The target is an MBL fold hydrolase from Thermoproteaceae.

Target sequence: MEVYIIKGMSNSYLTSDGVLIDAGAKADNVIKTTKEHGIGIKYLFITHYHIDHIRYAWSIAKAFNCRVVASIPESAIIEGREKPRNAGLLQSLFSSMVRVKSVNVDIKVNDGEAIEGYRAVYAPGHTPGSTAYLKGDLLFSGDAVVERGGKPALPPRMFTLDVGKATESFNKLLSLRPRTIYPGHGSPISLGT

Starting nanobody, numbered sequentially along the chain: DVQLVESGGGLVQAGGSLRLSCAASGFTIIDYIMYWGRQAPGKGREWVSGIAGPRGNTAYASSVKGRFTISRDNAKNTLYLQMNNLKPEDTALYYCARFDIRRRYSDNATYWGQGTQVTVSS

Modelled complex:
Amino acid sequence: MEVYIIKGMSNSYLTSDGVLIDAGAKADNVIKTTKEHGIGIKYLFITHYHIDHIRYAWSIAKAFNCRVVASIPESAIIEGREKPRNAGLLQSLFSSMVRVKSVNVDIKVNDGEAIEGYRAVYAPGHTPGSTAYLKGDLLFSGDAVVERGGKPALPPRMFTLDVGKATESFNKLLSLRPRTIYPGHGSPISLGT
Amino acid sequence: DVQLVESGGGLVQAGGSLRLSCAASGFTIIDYIMYWGRQAPGKGREWVSGIAGPRGNTAYASSVKGRFTISRDNAKNTLYLQMNNLKPEDTALYYCARFDIRRRYSDNATYWGQGTQVTVSS
Repeated sequence: MEVYIIKGMSNSYLTSDGVLIDAGAKADNVIKTTKEHGIGIKYLFITHYHIDHIRYAWSIAKAFNCRVVASIPESAIIEGREKPRNAGLLQSLFSSMVRVKSVNVDIKVNDGEAIEGYRAVYAPGHTPGSTAYLKGDLLFSGDAVVERGGKPALPPRMFTLDVGKATESFNKLLSLRPRTIYPGHGSPISLGT
Repeated sequence: DVQLVESGGGLVQAGGSLRLSCAASGFTIIDYIMYWGRQAPGKGREWVSGIAGPRGNTAYASSVKGRFTISRDNAKNTLYLQMNNLKPEDTALYYCARFDIRRRYSDNATYWGQGTQVTVSS
């Protein structure tokens, strides 16, 4: 399976089987990448509700007529039915700088539920319902695991609602022993086996 | 070179006012989250007030809301803090800071000024 990184406010990952993970990349860049590789998008998977991961979800979903997938706990905020929780005043200012159109979540997943072989792994802490997606030995972690200095790292404390839970989720995700982590920020991390 | 130079601090009686300025160079303040922080002797840094985005959205710590006003002059590339009804507990080194949201996942997202001392006598 091929995985293409599309840079933006956060990393978006296009897979050769027609999944896009997170919507931090502009729709035009996603379209360009799909055309370059001859890949359509059937699903948009969202890891969590932070604005840098959902920024372009509405425009991407419209452009590809794809189904939006997210965890049950994240869905109310992604759909605009609830206000996001911010970790502090700095995050509140960041959130106020950018307007984000809400998008419907077509498939709301439980922990352990799989869509097209992508297993949702709940990883709360950064947000209440932060969710990684595991396909085989490939882990799309969002911000539950980020890359710093070539290594897995916790997300910044100033943008993390519950640091204790985020630490537990970080360790949980690493215990899955993925061969590759595709983080929301930084470069893909190869762990080997 | 990035620089943040604070000025306008000093000694003031309780109930008085001061206006702090922060002259920025080497970058354009509208492109960043700009904020004021303060540090009292023997205490950690405290977030005071911030301003961000083209519309100039603001936020304030509860301890200063209603008394302090953050503003900026984008043409002069300068950040301001108007401090009214000052209290002895406002005594601190006040510094301006630039937060680079693009670097929010690294240890060097924030650039600090040197600070200007504000001392409020009872």

Every structure, gain, loss and neutral result described here was computed rather than measured.

## Variant 1: G53R

G53R, in the nanobody's CDR2, left computed binding about where it was. Gly53 only grazed the target's Met97, and the much longer arginine did no more. The starting sequence remained the working design.

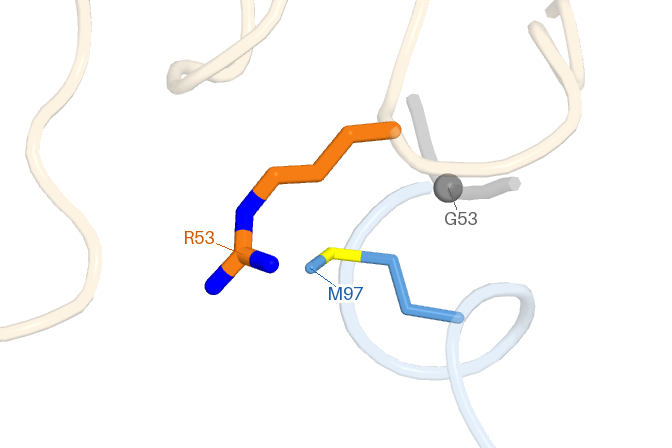
G53R beside target Met97, with the old residue in gray, the new side chain in orange and the target in blue. Here and below, any dashes link polar atoms that lie close in one sampled model; some don't hold up in repeat predictions, and the text doesn't count them.

## Variant 2: A52I and N57A

Pairing A52I with N57A in CDR2 made the modelled interaction weaker. Ile52 lay against the target's Leu93 and Met97, as alanine already had, while Ala57 could not make asparagine's hydrogen bonds to target Ser96. The binder's Ile33 also lost contact with Met97. The extra bulk, the missing bonds or both may have been responsible, and neither mutation was kept.

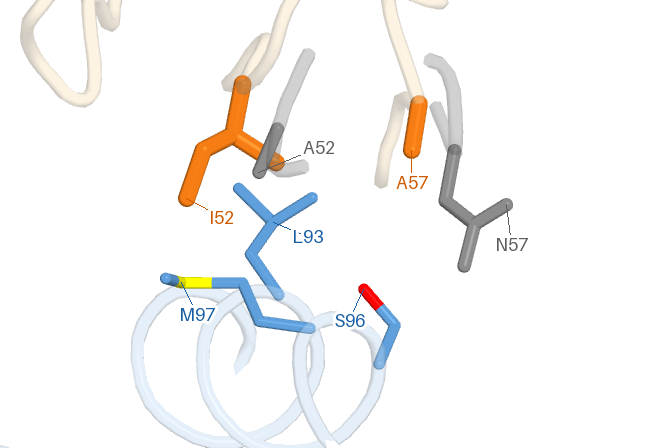
A52I and N57A with target Leu93, Ser96 and Met97.

## Variant 3: G50Y

G50Y, also in CDR2, brought a large predicted loss and was dropped. Gly50 had sat just within reach of the target's Leu93, and with tyrosine there the complex could not be modelled reliably. There may be no room for a ring at this spot.

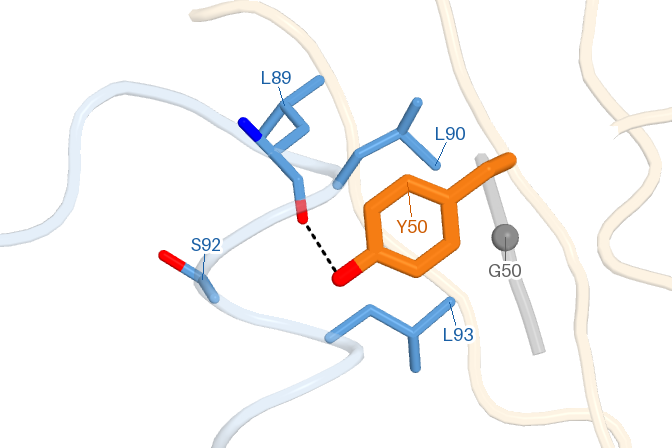
G50Y with target Leu89, Leu90, Ser92 and Leu93.

## Variant 4: R104E and Y105F

Together, the CDR3 mutations R104E and Y105F were predicted to destabilize the complex severely. Arg104 had formed a salt bridge with the target's Asp52, hydrogen-bonded to its Met9 backbone and rested against its Phe94 and Phe159. Tyr105 had hydrogen-bonded to target Asp143 and His185.

In the variant, the nanobody shifted. Glu104 paired with target Lys7, while Phe105 moved against Asp52, Phe94 and Phe159 and stayed in touch with His185. A new salt bridge from binder Asp107 to target Arg148 was not enough to compensate. Reversing a charge beside an aspartate is a plausible cause, but the tyrosine hydroxyl disappeared at the same time. Both mutations were discarded.

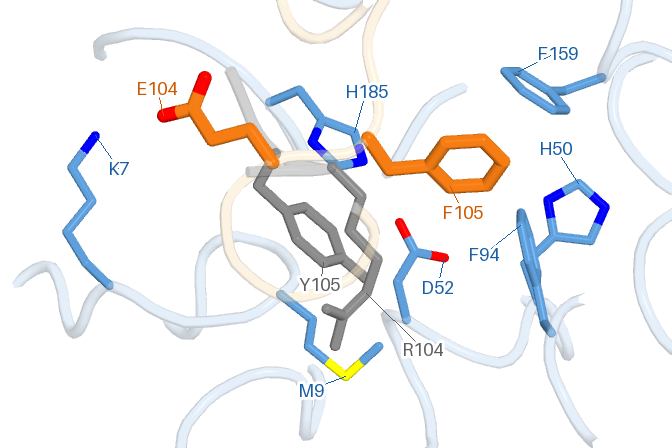
R104E and Y105F, with the old binder laid onto the new pose, among target residues including Lys7, Asp52, Phe94, Phe159 and His185.

## Variant 5: G50F

With G50F, computed binding went down sharply. Glycine's glancing contact with target Leu93 gave way to a model with no dependable binding position. Phenylalanine lacks tyrosine's hydroxyl, so their shared bulk is the likelier problem. Gly50 stayed.

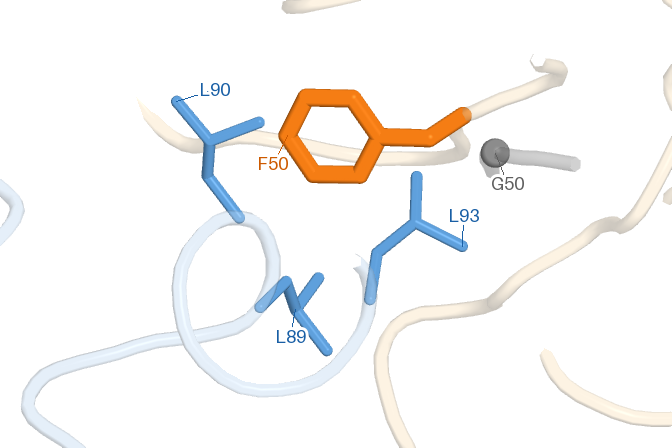
G50F with target Leu89, Leu90 and Leu93.

## Variant 6: F99V

F99V in CDR3 made the modelled interaction much weaker and was set aside. The Phe99 ring had spanned the target's helical Leu90 and its loop residues Met158 and Phe159, whereas valine scarcely reached Leu90. The binder's Tyr105 gained a contact with target Pro155 but lost its hydrogen bond to His185, and binder Arg104 lost its bond to the target's Met9 backbone. The ring may both fill a hydrophobic space and help position the rest of CDR3.

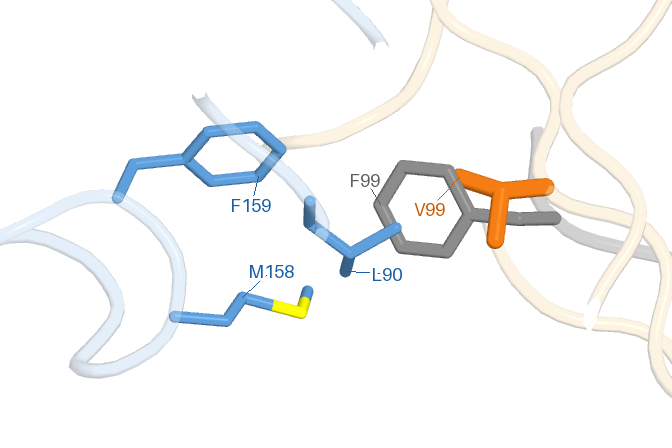
F99V with target Leu90, Met158 and Phe159.

## Variant 7: R55K

The CDR2 mutation R55K was predicted to be roughly neutral. Arg55 sat near the target's Arg99, and lysine preserved that pairing of two positive charges. The working design did not change.

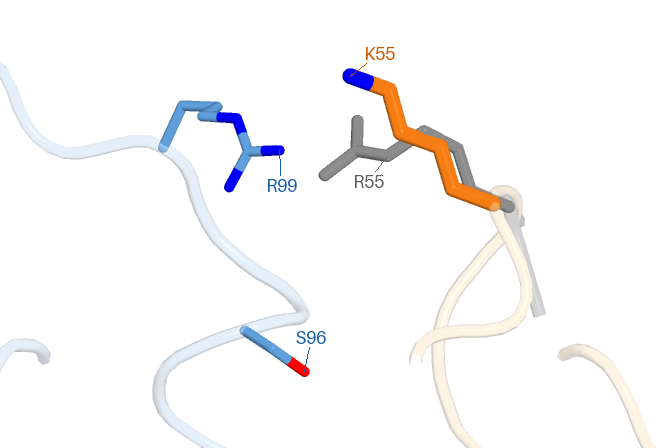
R55K with target Ser96 and Arg99.

## Variant 8: A52G and I101P

Combining A52G in CDR2 with I101P in CDR3 gave a predicted gain. The contacts do not explain it. Gly52 made less contact with target Leu93 and Met97 than alanine had, and Pro101 met target Phe94 as isoleucine had. Elsewhere, the binder's Ile33, Asn57 and Tyr105 each lost an interaction, with target Leu93, Ser96 and His185 respectively.

Glycine and proline both alter the shapes a backbone can adopt, so the loops may have settled more favorably, though neither mutation can be credited alone. This variant became the working design.

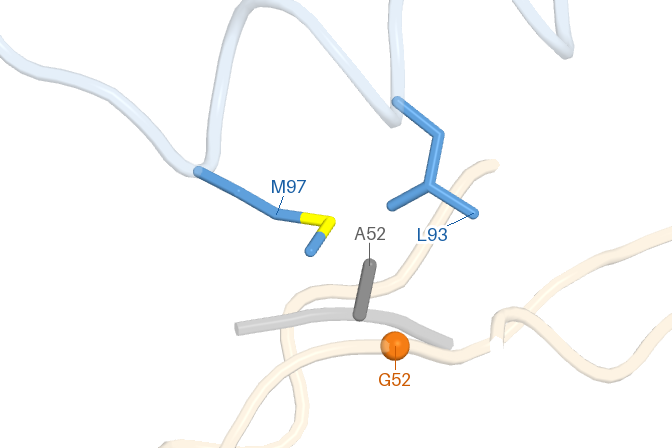
A52G with target Leu93 and Met97.

## Variant 9: P101V

P101V was predicted to stabilize the complex further. Valine, like proline, sat against target Phe94, while target Leu93 regained its contact with the binder's Ile33 and lost one with framework residue Trp47. Valine may offer a suitable hydrophobic surface without proline's constraint on the backbone. The working design now carried Gly52 and Val101.

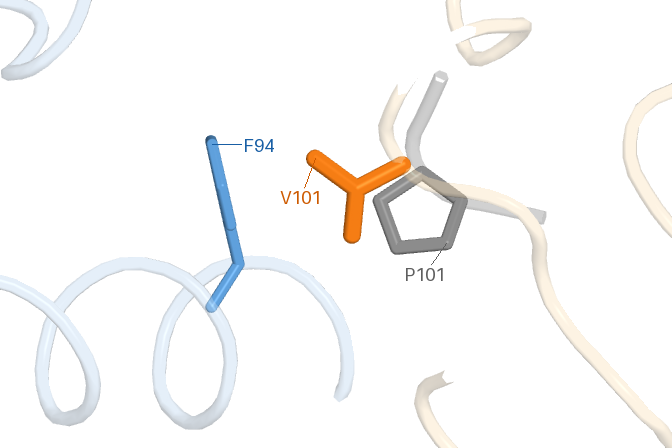
P101V with target Phe94.

## Variant 10: G52M

Computed binding fell steeply with G52M. Methionine pressed against target Leu93 and Met97, which glycine had only brushed, and binder Ala59 also gained contact with Leu93. However, binder Ile33 lost Met97, as it had in the variant containing Ile52. A large side chain here may hold the target's helix away from Ile33 even as it adds contacts of its own. Gly52 was retained.

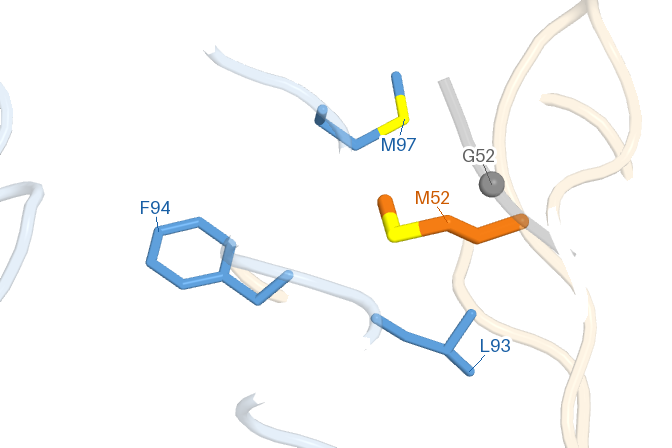
G52M with target Leu93, Phe94 and Met97.

## Variant 11: A59I

After A59I in CDR2, the modelled interaction was about as strong as before. Alanine had skimmed target Leu89 and Leu93, and isoleucine made fuller contact with both and with Ser92. There seems to be room here but little to gain by filling it, and the mutation was not carried forward.

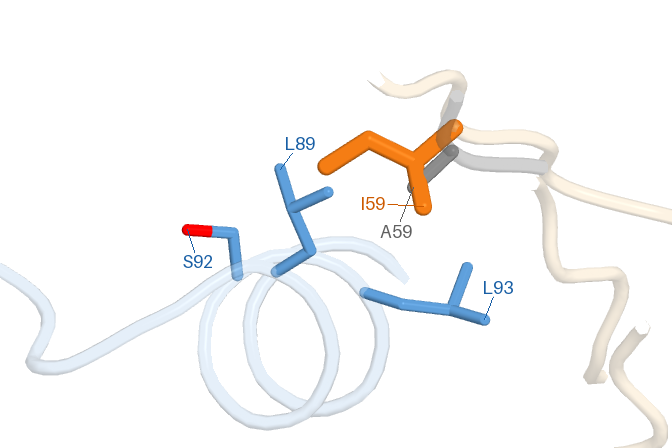
A59I with target Leu89, Ser92 and Leu93.

## Variant 12: G50D and V101L

G50D and V101L together produced a large predicted loss, and neither was kept. Gly50 had been near target Leu93 and Val101 against Phe94, but the new model was too uncertain to assign contacts. A charge beside a hydrophobic helix could be costly, although the leucine may also have contributed.

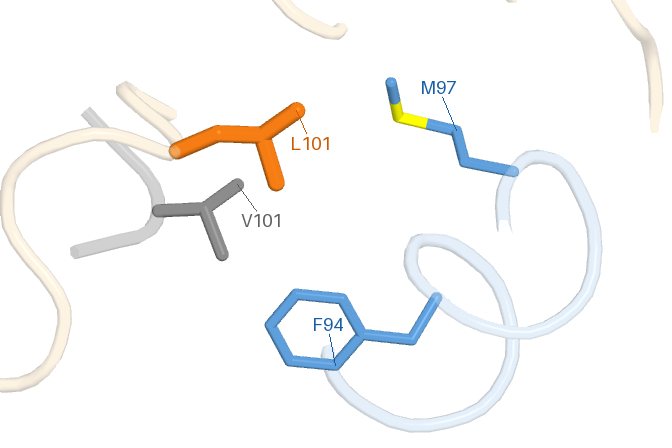
V101L with target Phe94 and Met97.

## Variant 13: R104Y

R104Y was predicted to destabilize the complex greatly. Tyrosine hydrogen-bonded to the target's Asp52, Asp143 and His185, but gave up the Asp52 salt bridge, the Met9 backbone bond and the Phe94 contact. Neutral hydrogen bonds apparently could not replace a long, positively charged side chain in this acidic spot. Arg104 stayed.

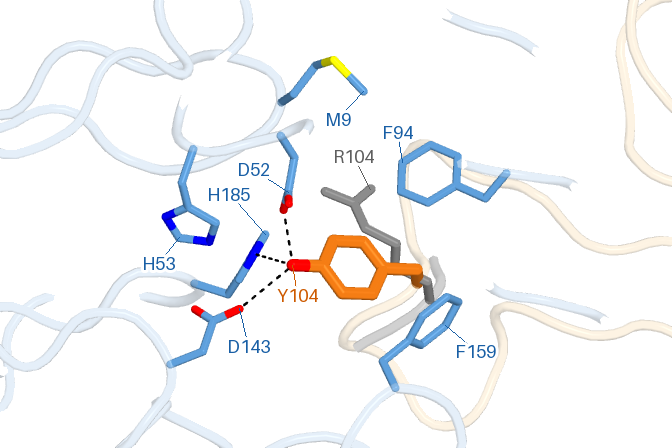
R104Y among target residues including Met9, Asp52, Phe94, Asp143 and His185.

## Variant 14: R104W

The modelled interaction became far weaker with R104W, which was also dropped. No trustworthy arrangement of the two proteins emerged. Tryptophan, like tyrosine, cannot form arginine's salt bridge with target Asp52, and its rigid rings may be hard to accommodate.

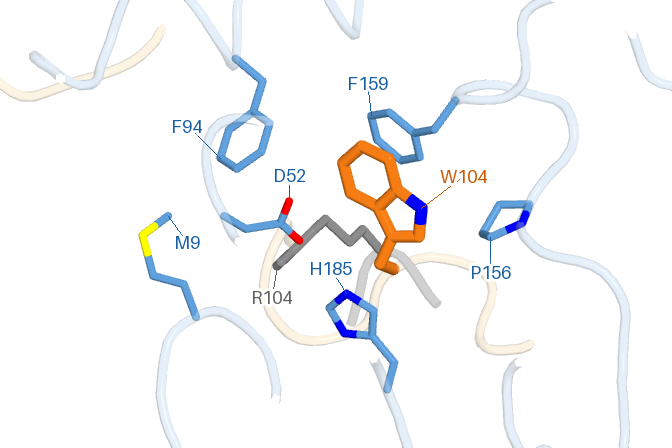
R104W laid onto the earlier design's pose, with target Met9, Asp52, Phe94, Pro156, Phe159 and His185.

## Variant 15: G52W and D107Q

Introducing G52W alongside the CDR3 mutation D107Q sent computed binding sharply down. Both original residues had made only light contact, Gly52 with target Leu93 and Met97, and Asp107 with target Arg148. The variant could not be placed on the target with confidence. Crowding by tryptophan would fit the G52M result, but the effect of D107Q cannot be separated out. The working design was unchanged.

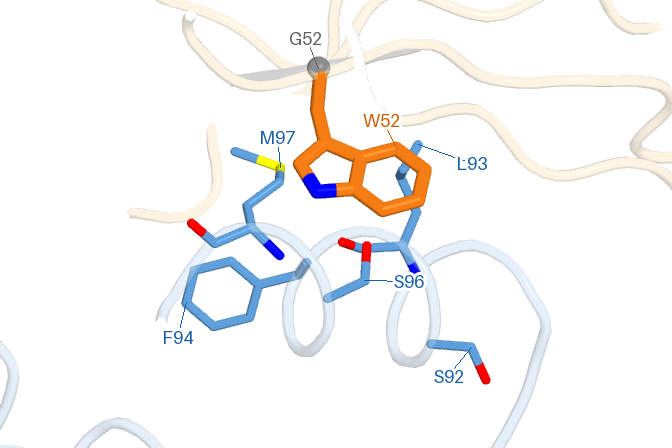
G52W laid onto the earlier design's pose, with target Ser92, Leu93, Phe94, Ser96 and Met97.

## Variant 16: F99L and R104W

F99L with R104W led to a large predicted loss and was discarded. The pair replaced both the ring beside target Leu90, Met158 and Phe159 and the charge facing target Asp52, leaving no reliable model to inspect. R104W had been very damaging alone, so this result said little about leucine.

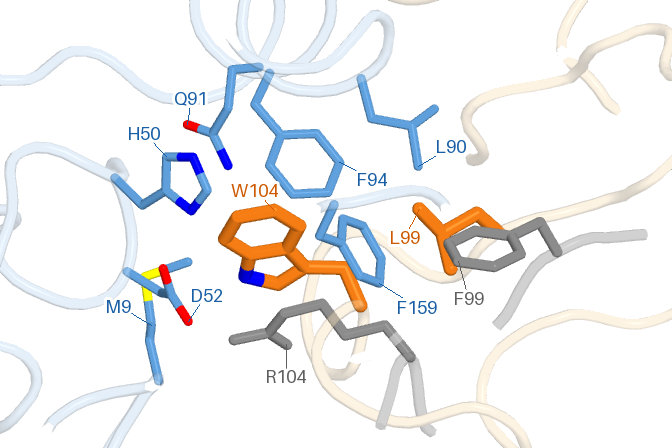
F99L and R104W among target residues including Met9, Asp52, Leu90, Phe94 and Phe159.

## Variant 17: F99L

On its own, F99L weakened the modelled interaction greatly and was not adopted. Leucine kept the contact with target Leu90 but lost Met158 and Phe159. Binder Ile33 also lost Leu90, while binder Tyr105 picked up target Pro155. As with valine, being hydrophobic seemed insufficient without the ring's reach.

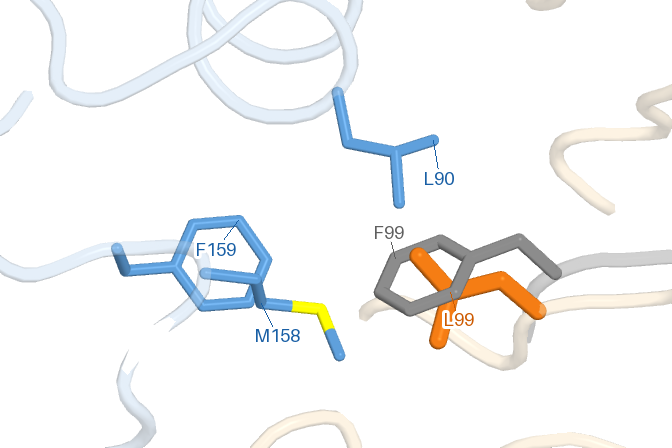
F99L with target Leu90, Met158 and Phe159.

## The final design

The best design was variant 9, which differed from the start by A52G and I101V and had much stronger predicted binding. Its interface was modelled with confidence.

Final sequence: DVQLVESGGGLVQAGGSLRLSCAASGFTIIDYIMYWGRQAPGKGREWVSGIGGPRGNTAYASSVKGRFTISRDNAKNTLYLQMNNLKPEDTALYYCARFDVRRRYSDNATYWGQGTQVTVSS

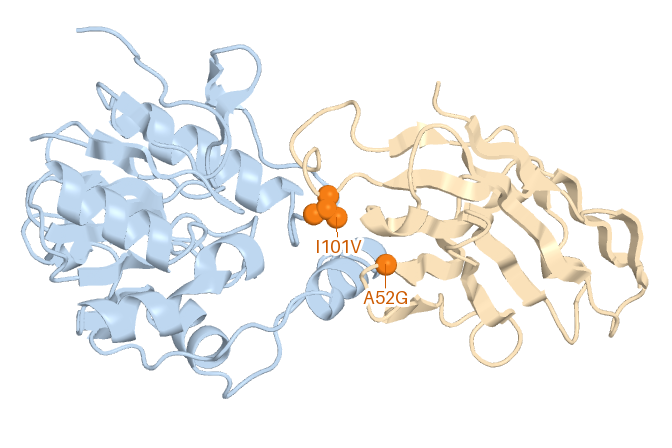
The final complex, with the target in pale blue, the binder in pale orange and the changes A52G and I101V as orange spheres.

## What this target wants from a binder

The predictions favor a hydrophobic surface against the target's helical Leu89, Leu90, Leu93, Phe94 and Met97, supplied here by the binder's Ile33, Trp47, Phe99 and Val101. At position 99 they prefer an aromatic ring that also reaches target Met158 and Phe159. At 101 they prefer valine to proline, though valine was never compared with isoleucine in isolation.

On the polar side, they strongly favor arginine at binder position 104, paired with target Asp52. The binder's Tyr105 and Asn57 supply hydrogen bonds to target Asp143 and Ser96 and look worth keeping, but each was changed only alongside another mutation.

The models also favor very small residues at binder positions 50 and 52, both glycine in the final design, while the substitutions tried at 53, 55 and 59 made little difference. They argue against bulk at 50 or 52, a smaller aliphatic side chain at 99, and giving up the positive charge at 104, even when the replacement makes new contacts.